# A minibinder against a Lactobacillus transposase

Target, a transposase from Lactobacillus: KAHFQRCLVHVMRNICAKVRVDDRGKIMNEFKQVHQQTNKEEATAVLHDFYTKWGKVYSHVIRSLKDIEPDLLVFYNYPKQIRASIYSTNMIESFNNVIKRKAKPKAEFPK

Starting binder: DNIEKKFQKVAKIIIKVVEENAGKSPEEIMDAILDRTEPEVKGDPEAQGIVFILLFDVMYLFFSQ

All structures and binding effects described here were computed from models of the complex, not measured.

## Helix 3 and its neighbours

The first variant made the binder swaps Gly23→Asp and Gln48→Gly. Gly23, in a loop, had no steady target contact, while Gln48 in helix 3 lay against target Tyr78. Predicted binding was essentially unchanged, so the starting design remained the reference, the best design so far. Asp23 found no partner, and the Gly48 backbone hydrogen-bonded to target Gln5, perhaps offsetting the lost packing.

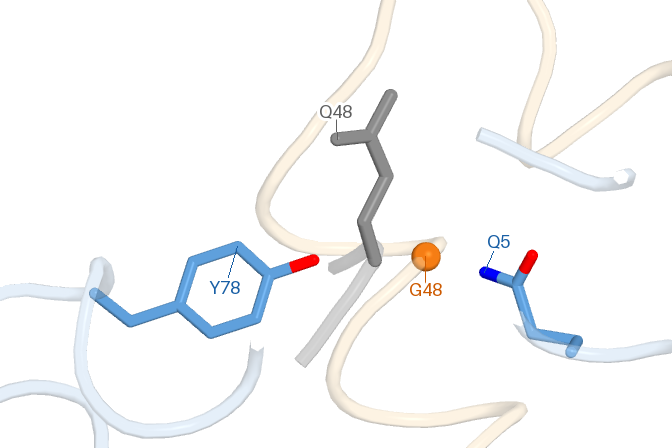
Gln48→Gly near target Gln5 and Tyr78, with the old side chain gray, the new one orange and target residues blue. Throughout, dashed lines are the polar contacts of just the one model drawn; a bond that most other predictions lack is treated as absent in the text.

Next came Phe52→Tyr and Leu61→Ile, both in helix 3. Phe52 sat among target Phe4, Leu8, Val74, Phe75 and Tyr78, and Leu61 touched target Ile99 and Lys100. This variant was predicted to bind more tightly and became the reference. Tyr52 kept much of the packing and hydrogen-bonded to target His35 and the Leu72 backbone, while Ile61 added target Asn96. A hydroxyl plausibly suits this greasy pocket with polar edges, though neither swap was tested alone.

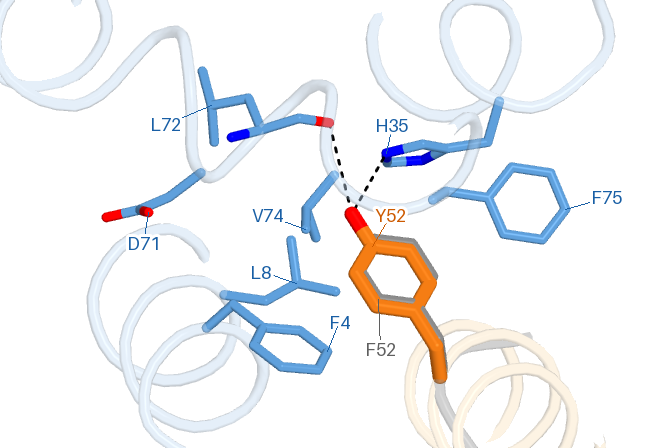
Phe52→Tyr among target Phe4, Leu8, His35, Leu72 and Phe75.

Phe62→Ile replaced a helix 3 ring resting on target Ile99 and Ala103. The model showed no appreciable change in binding, and the swap was not kept. Ile62 only grazed target Ala103, suggesting that the ring's contacts contributed little.

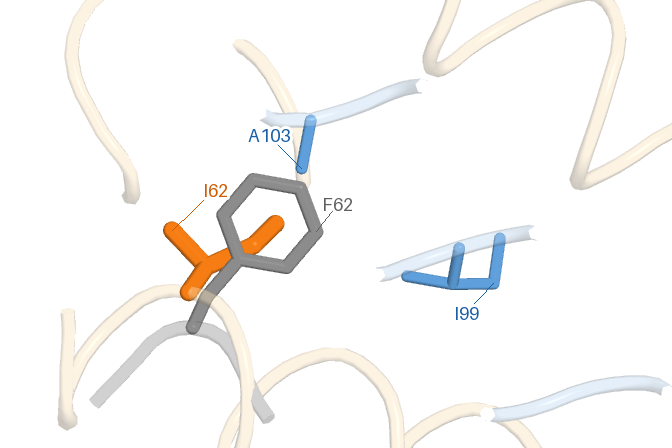
Phe62→Ile beside target Ile99 and Ala103.

Glu46→Ala, Asp57→Thr and Tyr60→Glu came together in helix 3. Glu46 touched target Pro79 and Ile82, Asp57 formed a salt bridge to target Lys32 and a hydrogen bond to Asn96, and Tyr60 met target Met28 and hydrogen-bonded to Asn29. Weaker binding was predicted, and the reference stood. Ala46 lost steady contact, Thr57 touched target Phe95, and Glu60 took over the salt bridge. Relocating the charge apparently did not make up for the lost packing and hydrogen bonds.

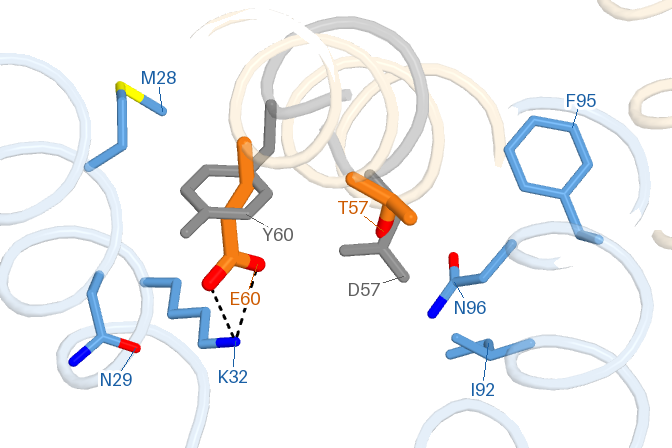
Asp57→Thr and Tyr60→Glu with target Met28, Asn29, Lys32, Phe95 and Asn96.

## Around target Gln5 and Tyr78

Leu34→Tyr in helix 2 was paired with Gly49→Trp in helix 3. Leu34 contacted target Gln5, Arg6 and Val9, whereas Gly49 scarcely reached target Tyr78 and Ile82. The variant was predicted to bind about as tightly as the reference and was set aside. Trp49 spread over target Phe4, Val74, Phe75 and Tyr78, but target Arg6 lost both its contact with binder position 34 and its salt bridge to binder Asp35. Gains and losses may have cancelled.

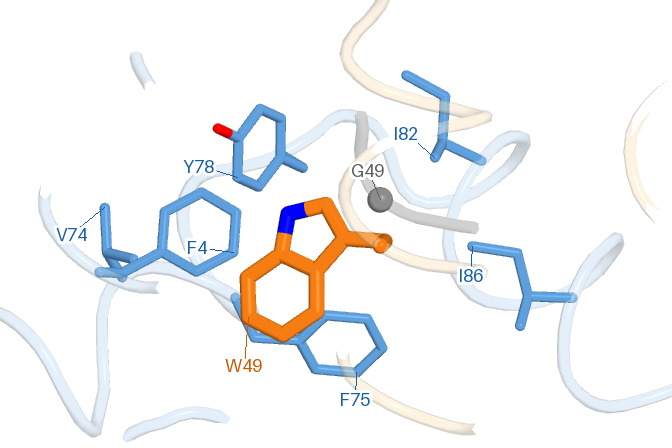
Gly49→Trp near target Phe4, Val74, Phe75 and Tyr78.

Glu46→Gln, Gln48→Arg and Ile50→Ala altered the start of helix 3, where Glu46 met target Pro79 and Ile82, Gln48 met target Tyr78, and Ile50 met target Ile86. In the model this variant bound more weakly, and it was dropped. Gln46 and Ala50 made backbone hydrogen bonds to target Tyr78, and Arg48 touched target Phe4. These were probably poor substitutes for covering the target's two isoleucines.

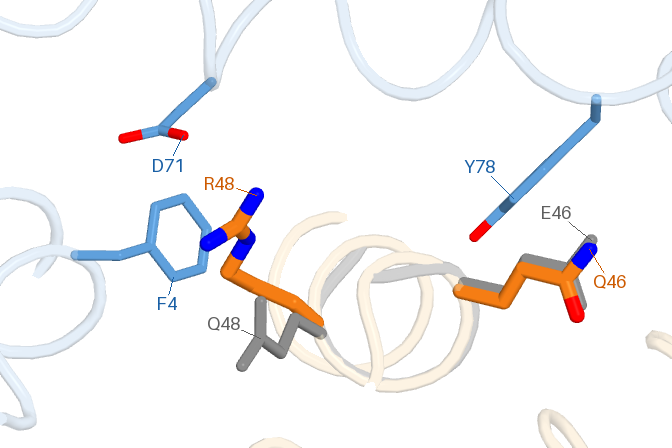
Gln48→Arg and Glu46→Gln near target Phe4, Asp71 and Tyr78, with the old binder overlaid on the new pose.

Another variant combined Leu34→Gln, Gly49→Val and Tyr60→Met. Leu34 lay on target Gln5, Arg6 and Val9, Gly49 skimmed target Tyr78 and Ile82, and Tyr60 engaged target Met28 and Asn29. Tighter binding was predicted, and all three swaps entered the reference. Gln34 retained target Gln5 and Arg6, Val49 reached target Tyr78 and Ile86, and Met60 ran along target Met28, Asn29 and Lys32. Added nonpolar packing may have outweighed the loss of binder Asp57's salt bridge, but the credit cannot be divided.

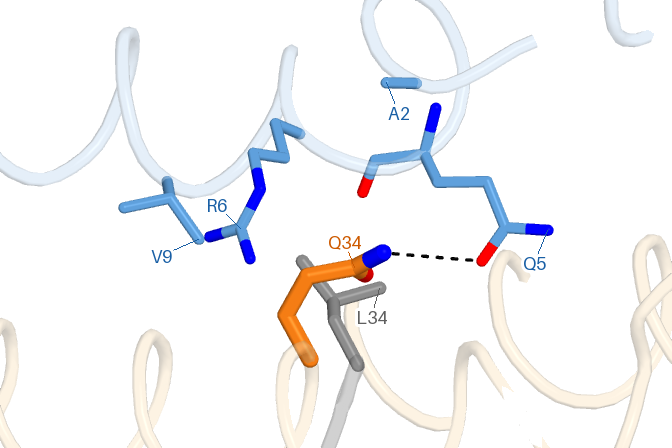
Leu34→Gln beside target Ala2, Gln5, Arg6 and Val9.

## Between target Met28 and Asn96

Ile15→Met in helix 1 accompanied Met60→Tyr and Ile61→Tyr. Ile15 touched target Phe95 and Val98; Met60, target Met28, Asn29 and Lys32; and Ile61, target Asn96, Ile99 and Lys100. The variant was predicted to bind far more weakly and was discarded. Met15 and Tyr61 kept the same partners, Tyr60 traded target Lys32 for Gly25, and binder Val18 lost target Ile99. Adjacent bulky rings may have fitted poorly, but the contacts do not explain so large a drop.

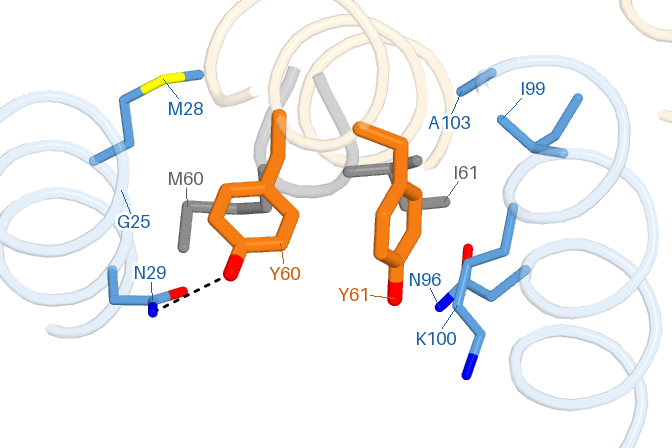
Ile61→Tyr and Met60→Tyr with target Gly25, Met28, Asn29, Asn96, Ile99 and Lys100.

Ile53→Val, Asp57→Leu and Met60→Gln followed in helix 3. Ile53 nestled against target Phe75, Ile86 and Tyr87, Asp57 hydrogen-bonded to target Asn96, and Met60 spanned target Met28, Asn29 and Lys32. Predicted binding weakened, leaving the reference in place. Val53 kept its partners, Gln60 lost target Asn29, and Leu57 met target Ile92 and Phe95. Leucine's side chain cannot hydrogen-bond, which may account for part of the loss.

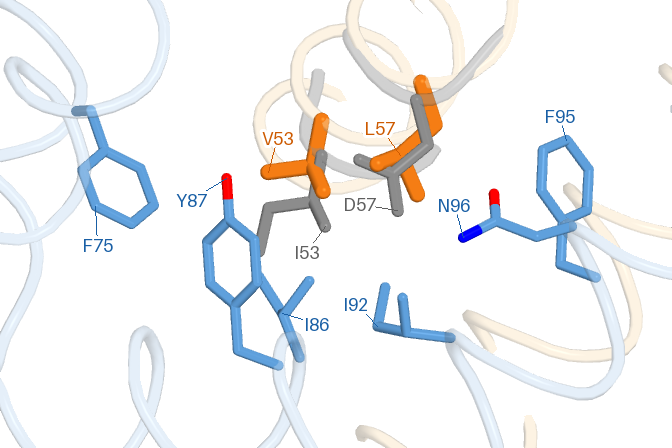
Ile53→Val and Asp57→Leu among target Phe75, Ile86, Tyr87, Ile92, Phe95 and Asn96.

## From target Leu8 to His35

In helix 2, Glu27→Asn and Met30→Val were tried together. Glu27 had touched target Met12, Arg13 and Cys16, and Met30 target Leu8 and Met12. The modelled complex bound more tightly, and both swaps were carried forward. Asn27 hydrogen-bonded to target Arg13 through both backbone and side chain, Val30 settled on target Val9, and binder Asp57 regained its salt bridge to target Lys32. The shorter pair may have seated the helix better.

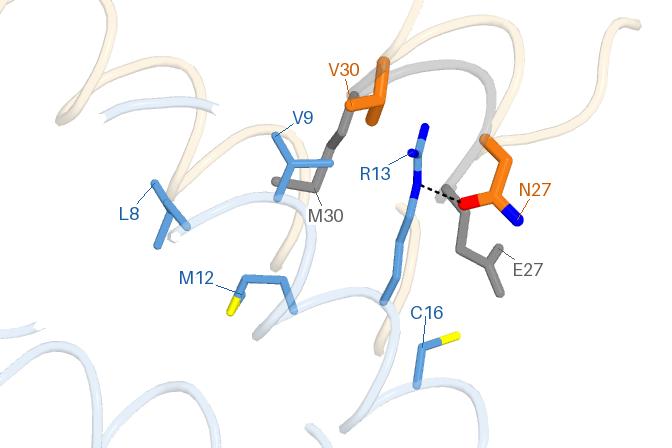
Glu27→Asn and Met30→Val facing target Leu8, Val9, Met12, Arg13 and Cys16.

Ser64→Leu changed a residue near the end of helix 3 that touched only target Arg24. This variant was predicted to bind more tightly and became the reference. Leu64 covered target Arg24, Gly25 and Met28. The longer nonpolar side chain probably buried surface that serine could not reach.

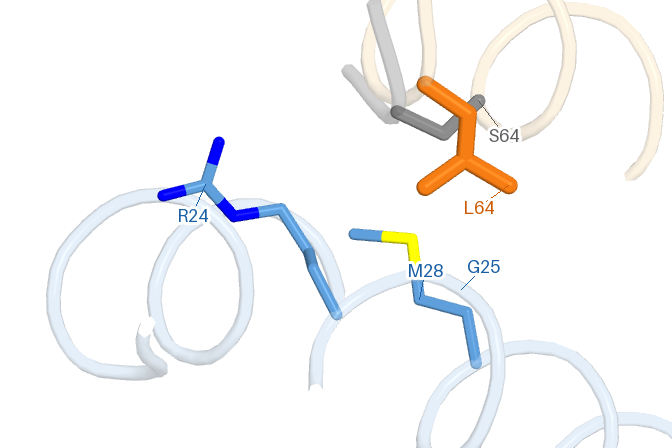
Ser64→Leu beside target Arg24, Gly25 and Met28.

Phe56→Glu and Phe62→Leu replaced two helix 3 rings. Phe56 lay among target Leu8, Met12, Phe31 and Lys32, and Phe62 on target Ala103. Predicted binding held level, and neither swap was adopted. Glu56 retained target Leu8 and Lys32 and hydrogen-bonded to target His35, while Leu62 just brushed target Ala103. The new polar contact may have compensated for lost aromatic packing.

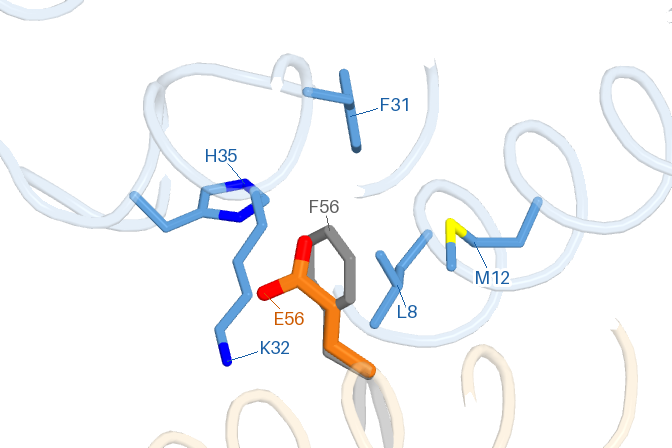
Phe56→Glu among target Leu8, Met12, Phe31, Lys32 and His35.

Asn2→Arg was then paired with Asp57→Asn. Asn2, in a loop, had no steady partner, while Asp57 bridged target Lys32 and Asn96. Far weaker binding was predicted, so the reference stayed. Arg2 made no steady contact, and Asn57 kept the hydrogen bond to target Asn96 but lost the salt bridge. The missing negative charge is a likely cause, although an earlier reference had managed without that bridge and Arg2 may have contributed.

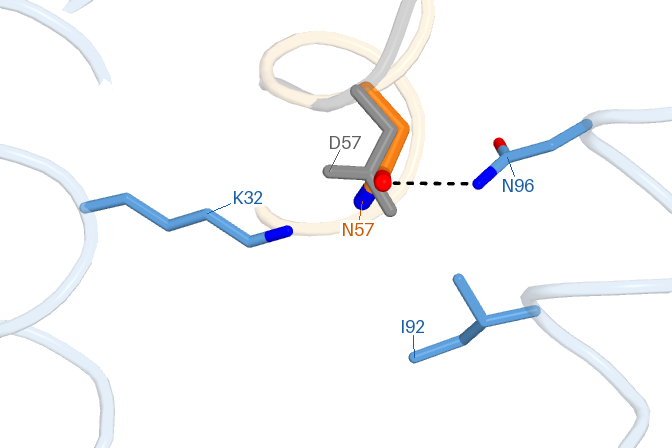
Asp57→Asn with target Lys32, Ile92 and Asn96.

Asn2→Arg also appeared with Phe56→Glu. As before, Asn2 lacked steady contacts and Phe56 met target Leu8, Met12, Phe31 and Lys32. The pair was predicted to bind more weakly and was not kept. Glu56 again hydrogen-bonded to target His35, and Arg2 remained unengaged. Since the other Glu56 variant had held level, Arg2 may carry a cost, though its contacts reveal none.

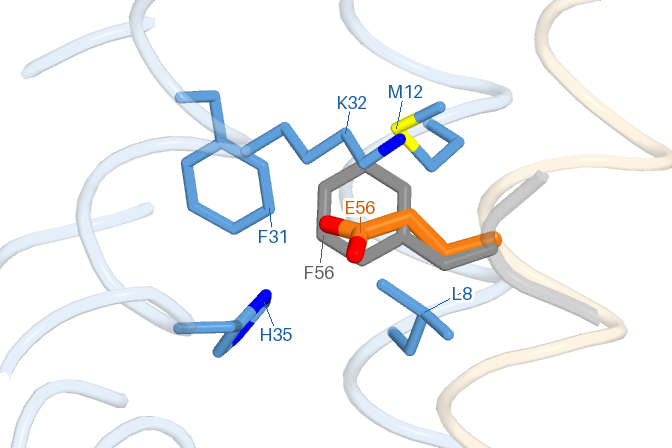
Phe56→Glu shown with target Leu8, Met12, Phe31, Lys32 and His35.

Asn27→Asp came with Phe63→Met in helix 3. Asn27 hydrogen-bonded to target Arg13, and Phe63 lay across target Met12, Arg13, Cys16 and Met28. Binding came out weaker in the prediction, and the reference was retained. Asp27 formed a salt bridge to target Arg13, but Met63 reached only target Cys16. The ring's broad coverage was probably worth more than the new charge pair.

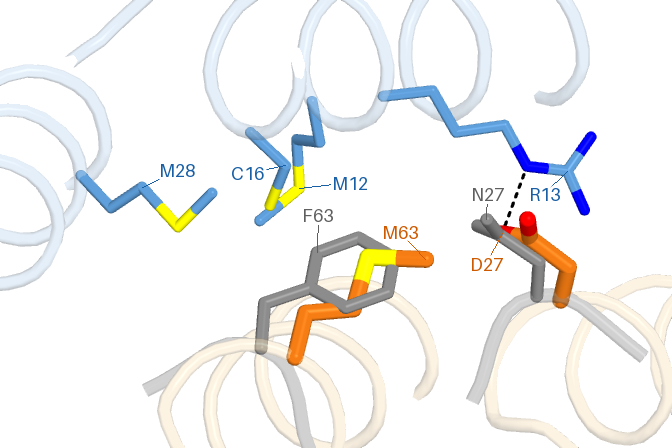
Phe63→Met and Asn27→Asp near target Met12, Arg13, Cys16 and Met28.

## The contact faces of helices 1 and 3

Ile3→Thr and Phe7→Leu in helix 1 were joined by Ile61→Asn. Ile3 touched target Ile82, Ser85 and Ile86; Phe7, target Ile86, Met91 and Ile92; and Ile61, target Asn96, Ile99 and Lys100. The variant bound far more weakly in the model and was dropped. Thr3 kept only target Ser85, Leu7 exchanged target Ile86 for Thr89, and Asn61 hydrogen-bonded to target Asn96. Reduced hydrophobic burial probably outweighed that bond, though no single swap can be blamed.

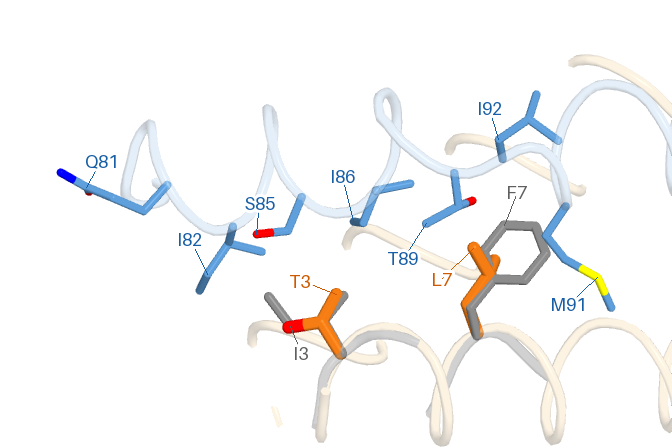
Phe7→Leu and Ile3→Thr along target Ile82, Ser85, Ile86, Thr89, Met91 and Ile92.

Met59→Arg changed a helix 3 residue lodged against target Leu8, Val9 and Met12. It was predicted to make the design bind far more weakly, and the reference stood. Of those partners Arg59 kept only Met12, and its charge lay close to target Arg13. Lost nonpolar packing and repulsion between like charges probably acted together.

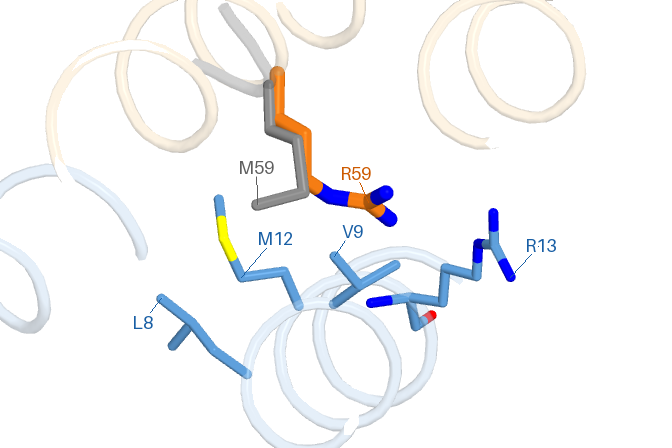
Met59→Arg beside target Leu8, Val9, Met12 and Arg13.

## The whole interface

The best design was the reference established by Ser64→Leu, which also carried Glu27→Asn, Met30→Val, Leu34→Gln, Gly49→Val, Phe52→Tyr, Tyr60→Met and Leu61→Ile. It was predicted to bind far more tightly than the starting design, with a confidently modelled interface.

Final binder: DNIEKKFQKVAKIIIKVVEENAGKSPNEIVDAIQDRTEPEVKGDPEAQVIVYILLFDVMMIFFLQ

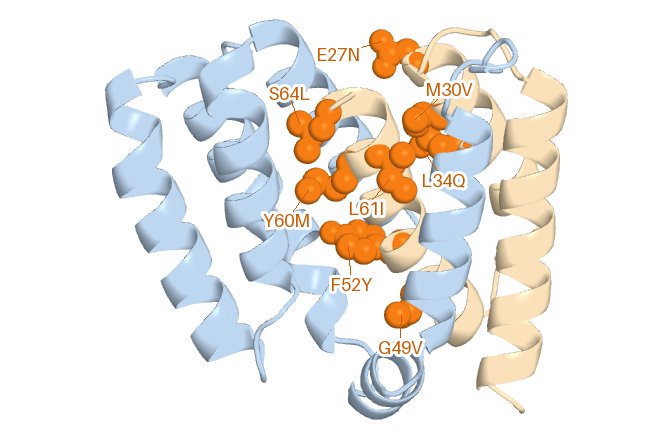
The final complex, with the target pale blue, the binder pale orange and side chains that differ from the start as orange spheres.

The predictions favor a largely hydrophobic face on binder helix 3. The clearest evidence, from single swaps, supports Met59 against target Leu8, Val9 and Met12, and Leu64 against target Arg24, Gly25 and Met28. Combined swaps suggest branched nonpolar residues at binder positions 49, 50 and 61, methionine at 60 and an aromatic ring at 63, with Ile3 and Phe7 of helix 1 covering the target from Ile82 to Ile92.

They also favor a few well-placed polar groups on the binder: Tyr52 toward target His35, Asp57 between target Lys32 and Asn96, and Asn27, accompanied by a compact Val30, at target Arg13. Binder position 62 appeared tolerant of smaller nonpolar residues. The predictions argue against a positive charge at binder position 59 and, less certainly, against removing the carboxylate at 57, placing tyrosines at both 60 and 61, or giving up broad nonpolar coverage for an extra hydrogen bond or salt bridge.